Nanobody design against a YdhG-like domain-containing protein

Target, a YdhG-like domain-containing protein from the Patescibacteria group: MKTYKDINEYIKAIPKEFSPKVKEMREISKKLVPRGVESIKYGMPTIELNGKNFIHFASMKGHLGFYPAPSGIKAVEEELKKKGISFSKGCIRFPYDKPLPVPLITKVIKFRLKEEKSK

Starting nanobody, numbered sequentially along the chain: QVQLQESGGGLVQAGGSLRLSCAASGNISSDSLMGWYRQAPGKERELVAGILSEGNIDYADSVKGRFTISRDNAKNTVYLQMNSLKPEDTAVYYCAVDLDGSGGFEGEDSYWGQGTQVTVSS

Predicted structure:
């Protein structure tokens, strides 16, 4: 079992049918967080901001897992419930067979960016 | 609430093997992070291995190639197979769960076992 050096290596290692959503999430993250630094933490693609973990995402067996921190999930909780999008305290679950909800993801990331600026 | 119970520690000669197990009580989702830390006397606690899923695993450089982490979600159990053990692997090994996946095992939704001693004699 291998520790990934970077997100490129991670993408090469996962099943090909899952890589499109990981790539898409990566591109959304790069666009919204241009000062973010890519890394791998706990085996997950990670975007760091100001030397701290900001968001993670990971290819899971049945979905792409998006980890925007619990505060980011709480900020959009009502919309997640209304749209029937599965989530836990720290993870929003995006099925592989549906488009990523880019407006929702954008809202979450912008909330987290605002949160970081207030610190 | 999550309770963690480690087992499998003990005394072993250098070059030997041990398998640690950690059973979690309560609801552990498949998207929670599980892992193993260790702490030797006079040293800081360090991550040994973390697992989210089969394709999302991290190892400390010092154990890569010798230790294997695995997870059985049906049993809510995480395992650490430790091969080619060295005296420097001597430590208390702690099982950990991070329910939010982004807290790095340090938040309110992180849980720790009591630890199990591993002693590797020369």
């Amino acid at each position: 079992m291998k520790t990934y050096k970077d997100i490129n290596e991670y993408i090469k290692a996962i099943p090909k049918e899952f890589s499109p959503k990981v790539k898409e999430m990566r591109e959304i993250s790069k666009k919204l967080v241009p000062r973010g630094v890519e890394s791998i933490k706990y085996g997950m693609p990670t975007i760091e901001l100001n030397g701290k973990n900001f968001i993670h995402f990971a290819s899971m067996k049945g979905h792409l897992g998006f980890y925007p921190a619990p505060s980011g999930i709480k900020a959009v909780e009502e919309e997640l419930k209304k749209k029937g999008i599965s989530f836990s305290k720290g993870c929003i679950r995006f099925p592989y067979d549906k488009p990523l909800p880019v407006p929702l993801i954008t809202k979450v990331i912008k909330f987290r960016l605002k949160e970081e600026k207030s610190k | 609430q999550v309770q963690l119970q480690e087992s499998g520690g003990g005394l072993v000669q250098a070059g030997g093997s041990l398998r640690l197990s950690c059973a979690a009580s309560g609801n552990i989702s498949s998207d929670s992070l599980m892992g193993w830390y260790r702490q030797a006397p006079g040293k800081e606690r360090e991550l040994v291995a973390g697992i989210l899923s089969e394709g999302n695993i991290d190892y400390a450089d010092s154990v890569k190639g010798r230790f294997t982490i695995s997870r059985d979600n049906a049993k809510n159990t995480v395992y650490l197979q430790m091969n080619s053990l060295k005296p420097e692997d001597t430590a208390v090994y702690y099982c950990a769960v991070d329910l939010d996946g982004s807290g790095g095992f340090e938040g309110e939704d992180s849980y720790w076992g009591q630890g199990t001693q591993v002693t590797v004699s020369s």

All structures and effects below are computed, coming from comparisons of predicted complexes rather than from measurements.

Round 1. L33V, in the binder's CDR1, is expected to hurt a great deal. L33 rests against Y42 in a target loop, and with valine there the complex can no longer be placed reliably. Valine is just as nonpolar but a carbon shorter, so it may lack the reach to support the tyrosine ring. The starting sequence remains the working design.

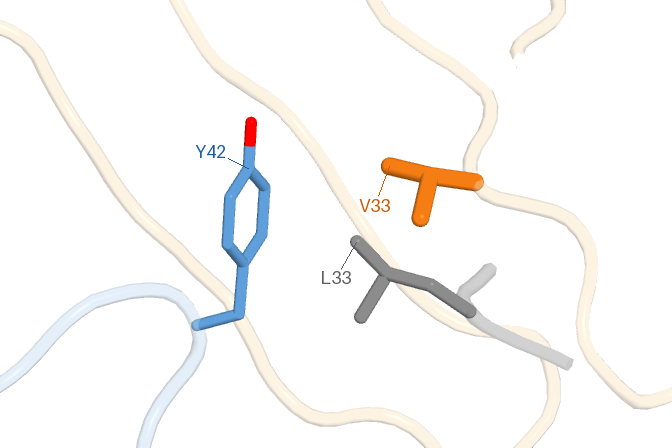
L33V beside target Y42, with the old side chain in gray, the new one in orange and the target in blue. The close-ups each come from a single predicted structure, whose polar contacts are dashed; the discussion ignores those that don't recur across predictions.

Round 2. With G55Y in CDR2, predicted affinity is much higher. The glycine offers only a backbone hydrogen bond to target Y4. Tyrosine preserves that bond and lays its ring against target P15 and F18. Proline and phenylalanine are good partners for an aromatic ring, so the gain probably comes from covering a nonpolar patch that glycine leaves bare. Y55 joins the working design.

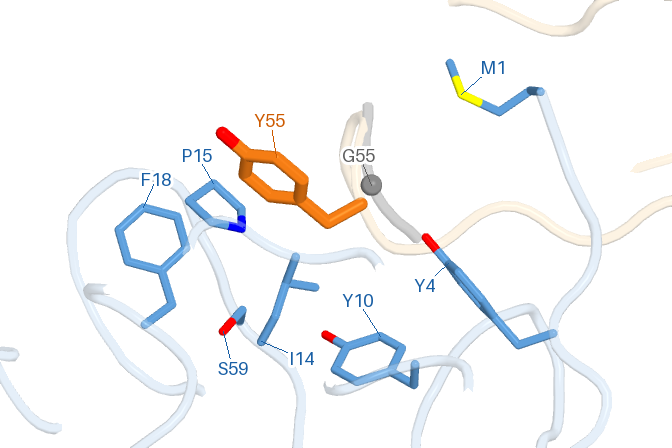
G55Y with nearby target residues, including Y4, Y10, P15 and F18.

Round 3. D100A, in CDR3, is superior by the score. Both the aspartate and the alanine sit against P70 in a target helix. A proline ring offers a carboxylate no hydrogen bond donor, so a small, uncharged side chain is plausibly the more comfortable neighbor. The improvement comes even though binder G104 loses a backbone hydrogen bond to target Y42. A100 is kept.

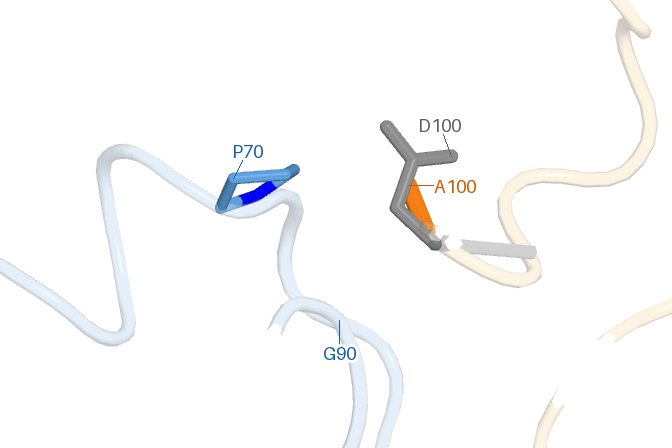
D100A next to target P70 and G90.

Round 4. Swapping D31Y in CDR1 together with Y59R in CDR2 makes predicted affinity much lower. D31 forms a salt bridge with target R93 and a hydrogen bond with S88. Tyrosine loses both, lying instead against target M60, C91 and R93, though the backbone bond to Y67 survives. Binder Y59 only grazes target M1 and T3, and arginine leans on M1. The lost polar bonds look like the cause, but this round alone cannot separate the swaps. Both are dropped.

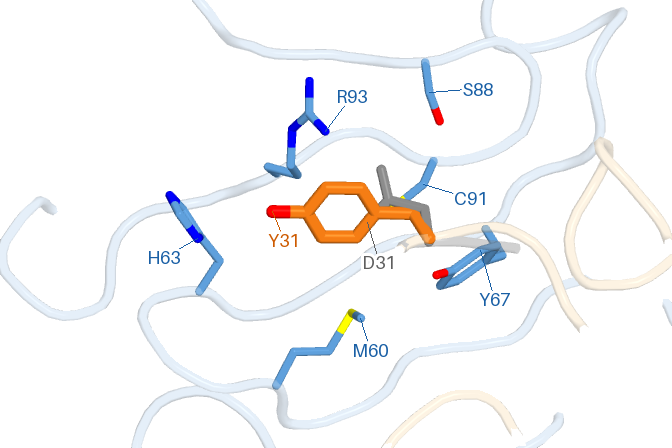
D31Y among target M60, H63, Y67, S88, C91 and R93.

Round 5. S30A in CDR1 makes no real difference to the prediction. Serine and alanine each just brush target M60, so the hydroxyl seems to have no job at the interface. Elsewhere, the binder's framework residue K64 picks up contact with target M1, with no evident benefit. The working design keeps S30.

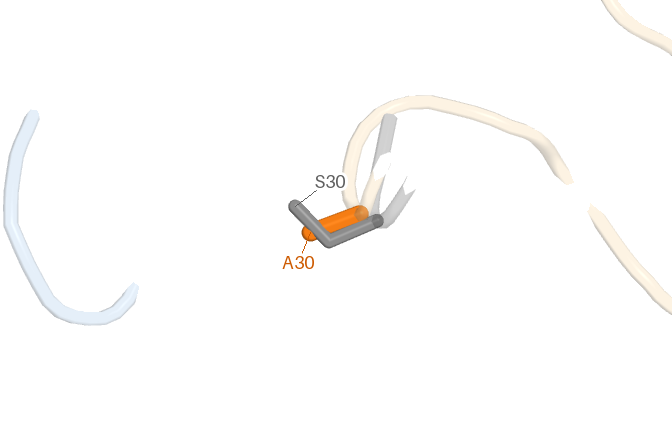
S30A, with no target residue close enough to be drawn.

Round 6. The CDR2 pair Y55V and D58L is inferior by the score. V55 retains the backbone bond to target Y4 but no longer reaches P15 and F18. L58 meets target Y42, as the aspartate does. Nearby, binder I57 gains contact with target K2, while binder N56 loses contact with M44. Giving up the ring at 55 is the likeliest cause, given round 2, although L58 may contribute. Neither swap stays.

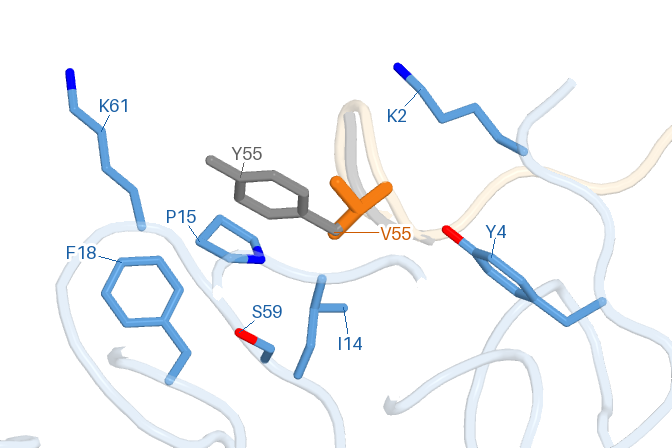
Y55V with surrounding target residues, including Y4, I14, P15 and F18.

Round 7. Y59R on its own leaves predicted affinity about where it was. The tyrosine's light touch on target M1 and T3 gives way to a hydrogen bond with the M1 backbone. Chain ends are often mobile, which could explain why that bond is worth so little. The result also points to D31Y as the main source of the drop in round 4. Y59 remains.

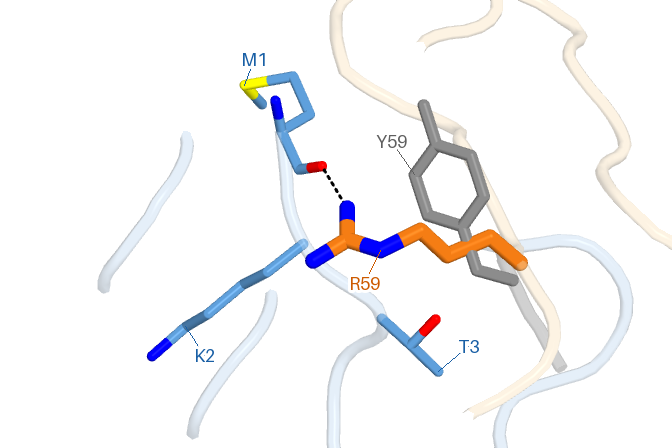
Y59R near target M1, K2 and T3.

Round 8. D31W in CDR1 is expected to hurt. The indole spreads over target M60, H63, C91 and R93, and the backbone still bonds to Y67, but the aspartate's links to R93 and S88 are gone. CDR2 adjusts too: binder S53 leaves target M60, and binder N56 trades its bond to the target S59 backbone for one to G43. Extra surface contact apparently cannot make up for losing a small polar group here, and D31 stays.

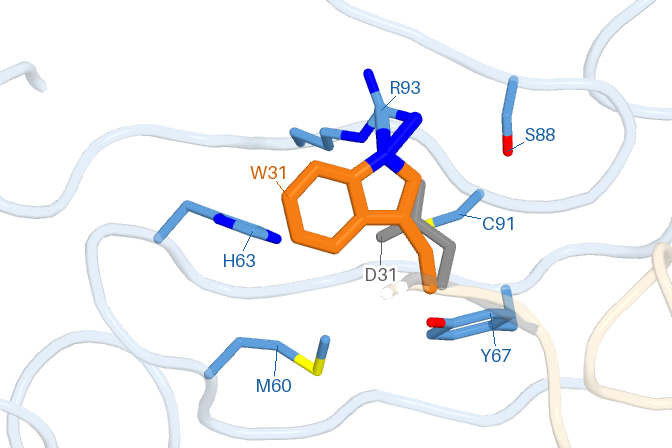
D31W surrounded by target M60, H63, Y67, S88, C91 and R93.

Round 9. D58Y in CDR2, combined with G101L in CDR3, is expected to help. Position 58 still lies against target Y42, now with an aromatic ring in place of a charge. G101 hardly reaches M44, H56 and Y67 on the target's strands, whereas leucine settles against them, presumably filling empty space. Binder Y55 also gains contact with target M60, and binder S102 with P70. Either swap could account for the gain, and both enter the working design.

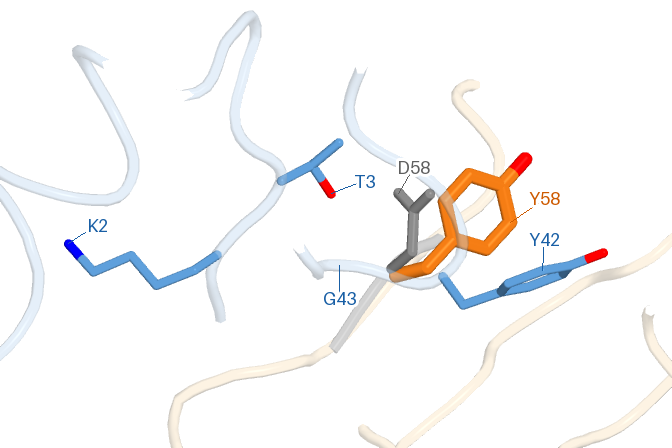
D58Y with target K2, T3, Y42 and G43.

Round 10. L33I in CDR1 is level with the working design by the score. Isoleucine leans on target Y42 just as leucine does, and binder L101 now touches that tyrosine too. Isoleucine shares valine's branching near the backbone but has leucine's size, which suggests that round 1 reflects lost bulk more than shape, although the surrounding design has changed since then. L33 is retained.

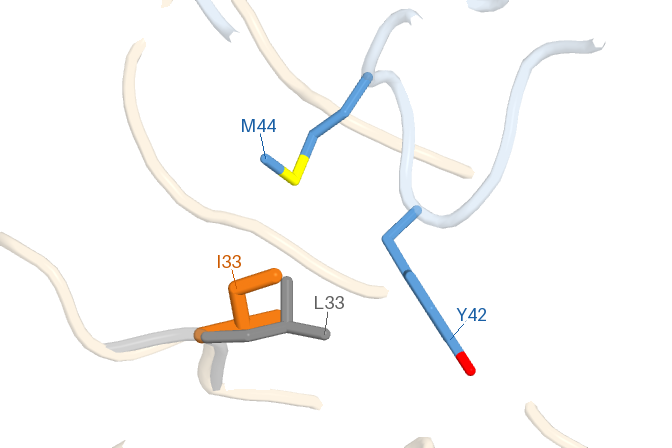
L33I beside target Y42 and M44.

Round 11. Predicted affinity is lower with G104S in CDR3. Glycine and serine both only skim target Y42, so the local contacts do not explain the drop. Farther away, binder Y55 loses its contact with target M60. The loop may need a backbone shape that glycine adopts more easily, but that is conjecture. The glycine stays.

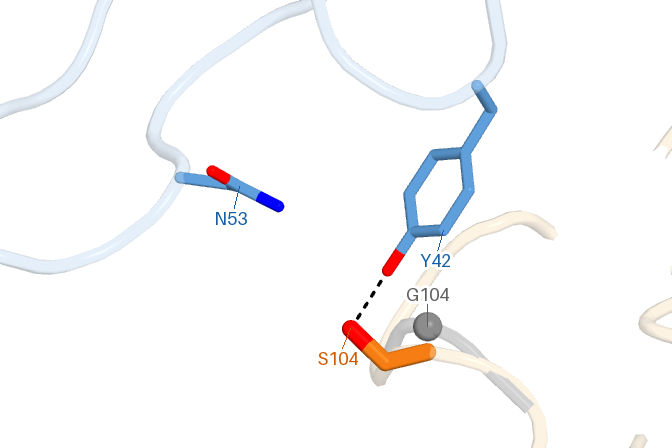
G104S near target Y42 and N53.

Round 12. L101Q, also in CDR3, comes out inferior by the score. Glutamine still lies against target M44 and Y67, but leucine's close fit with H56 is replaced by a hydrogen bond involving the backbone, and binder S102 comes away from target P70. A polar amide is probably a poorer match for this methionine and aromatic surface. That supports keeping L101, without settling how the credit for round 9 divides.

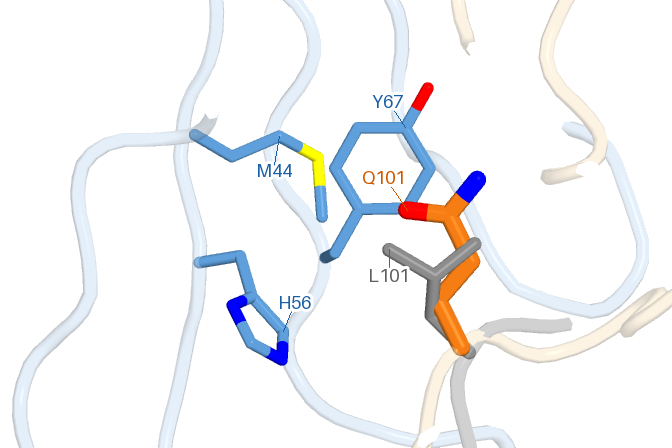
L101Q against target M44, H56 and Y67.

Round 13. Together, L52N and N56E in CDR2 are expected to hurt severely. In the working design, L52 nestles against target M44, M60 and Y67, while N56 lies against target Y10 and hydrogen bonds to both Y10 and the S59 backbone. The variant yields no trustworthy binding arrangement, so its contacts cannot be read. Putting an amide on a greasy patch could be responsible, as could replacing asparagine with a longer, charged side chain that cannot donate hydrogen bonds. Both swaps are discarded.

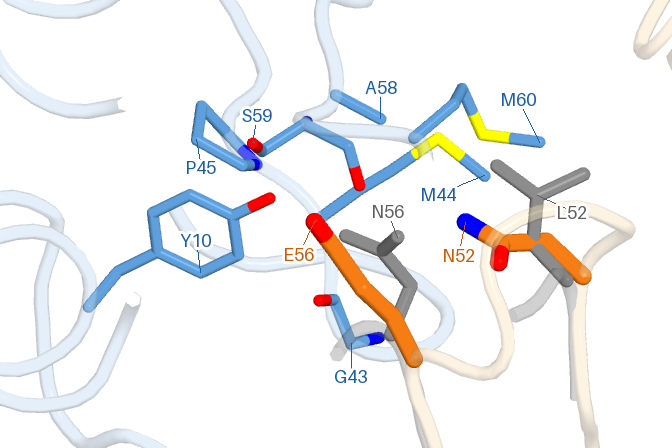
L52N and N56E laid onto the earlier design's pose, with target residues including Y10, M44, S59 and M60.

Round 14. D31S in CDR1 has essentially no effect on predicted affinity. Serine keeps the backbone bond to target Y67 and the contact with C91. It loses the bond to S88 and replaces the salt bridge to R93 with a hydrogen bond, while binder I57 gains contact with target M1. Set beside the tyrosine and tryptophan variants, this suggests that being small and able to bond with R93 matters more than being charged. The working design still has D31.

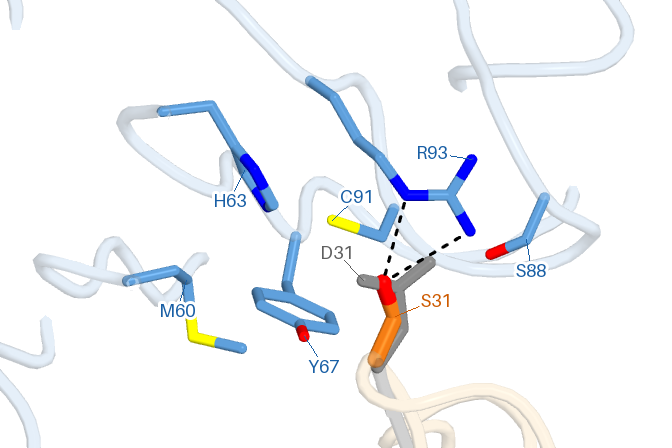
D31S among target M60, H63, Y67, S88, C91 and R93.

Round 15. S30N in CDR1 is expected neither to help nor to hurt. Asparagine, like serine and alanine before it, makes only glancing contact with target M60. The position seems too peripheral for modest changes in size or polarity to register, and the swap is not adopted.

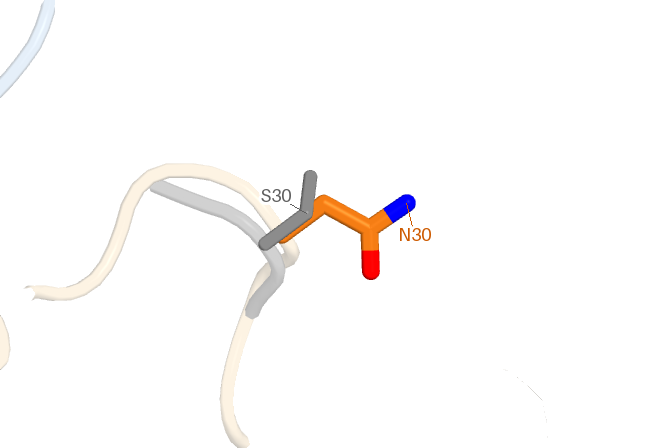
S30N, with no target residue within drawing range.

Round 16. With F105Q in CDR3, predicted affinity falls sharply. F105 sits against target Y42, whereas glutamine finds no lasting contact with the target. Binder G103 gains a backbone hydrogen bond to Y42, but binder D31 loses its bond to target S88 and binder Y55 slips off M60. The phenyl ring probably helps enclose Y42 and steady the wider interface. F105 stays.

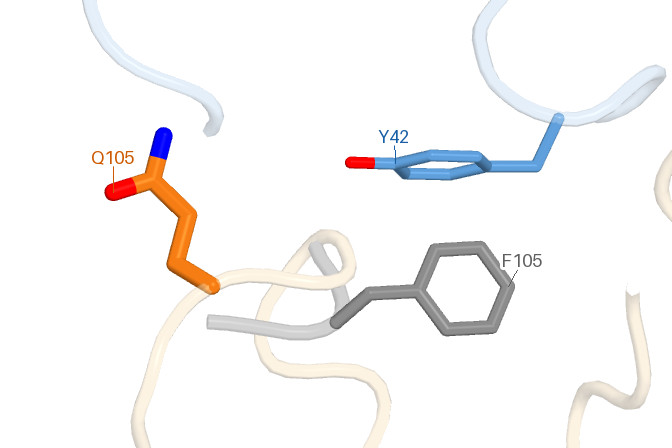
F105Q beside target Y42.

The best design overall is the one from round 9, carrying G55Y, D58Y, D100A and G101L. It is far superior to the start by the score, and its interface is predicted with confidence.

Final nanobody: QVQLQESGGGLVQAGGSLRLSCAASGNISSDSLMGWYRQAPGKERELVAGILSEYNIYYADSVKGRFTISRDNAKNTVYLQMNSLKPEDTAVYYCAVDLALSGGFEGEDSYWGQGTQVTVSS

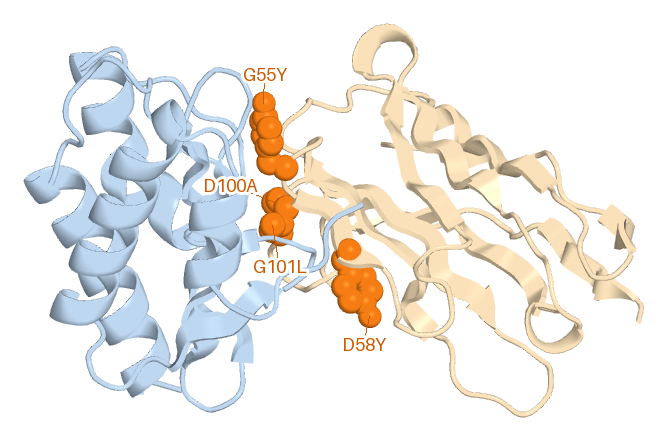
The whole final complex, with the target in pale blue, the binder in pale orange and the side chains that differ from the start as orange spheres.

For this target, the predictions favor nonpolar side chains around Y42, which the binder surrounds with L33, framework L47, Y58 and F105. Position 33 takes leucine or isoleucine, and 105 does much better with phenylalanine than with glutamine. The target surface formed by M44, H56, M60 and Y67 is also met by hydrophobic residues, binder L52 and L101. The largest predicted gain comes from an aromatic ring at binder 55, reaching target P15 and F18, and alanine is preferred to aspartate at binder 100, beside target P70.

On the polar side, the predictions favor a small residue at binder 31 that can bond to target R93, either aspartate or serine. Binder N56, bonded to target Y10 and S59, is best preserved along with L52, though the two are only tested together. Binder D109 forms a salt bridge with target K89, but its value is untested. Binder positions 30 and 59 tolerate the swaps tried. The changes to avoid, by these predictions, are bulky aromatics at 31, valine at 33, glutamine at 101 or 105, serine in place of G104, and the pairs Y55V with D58L and L52N with N56E.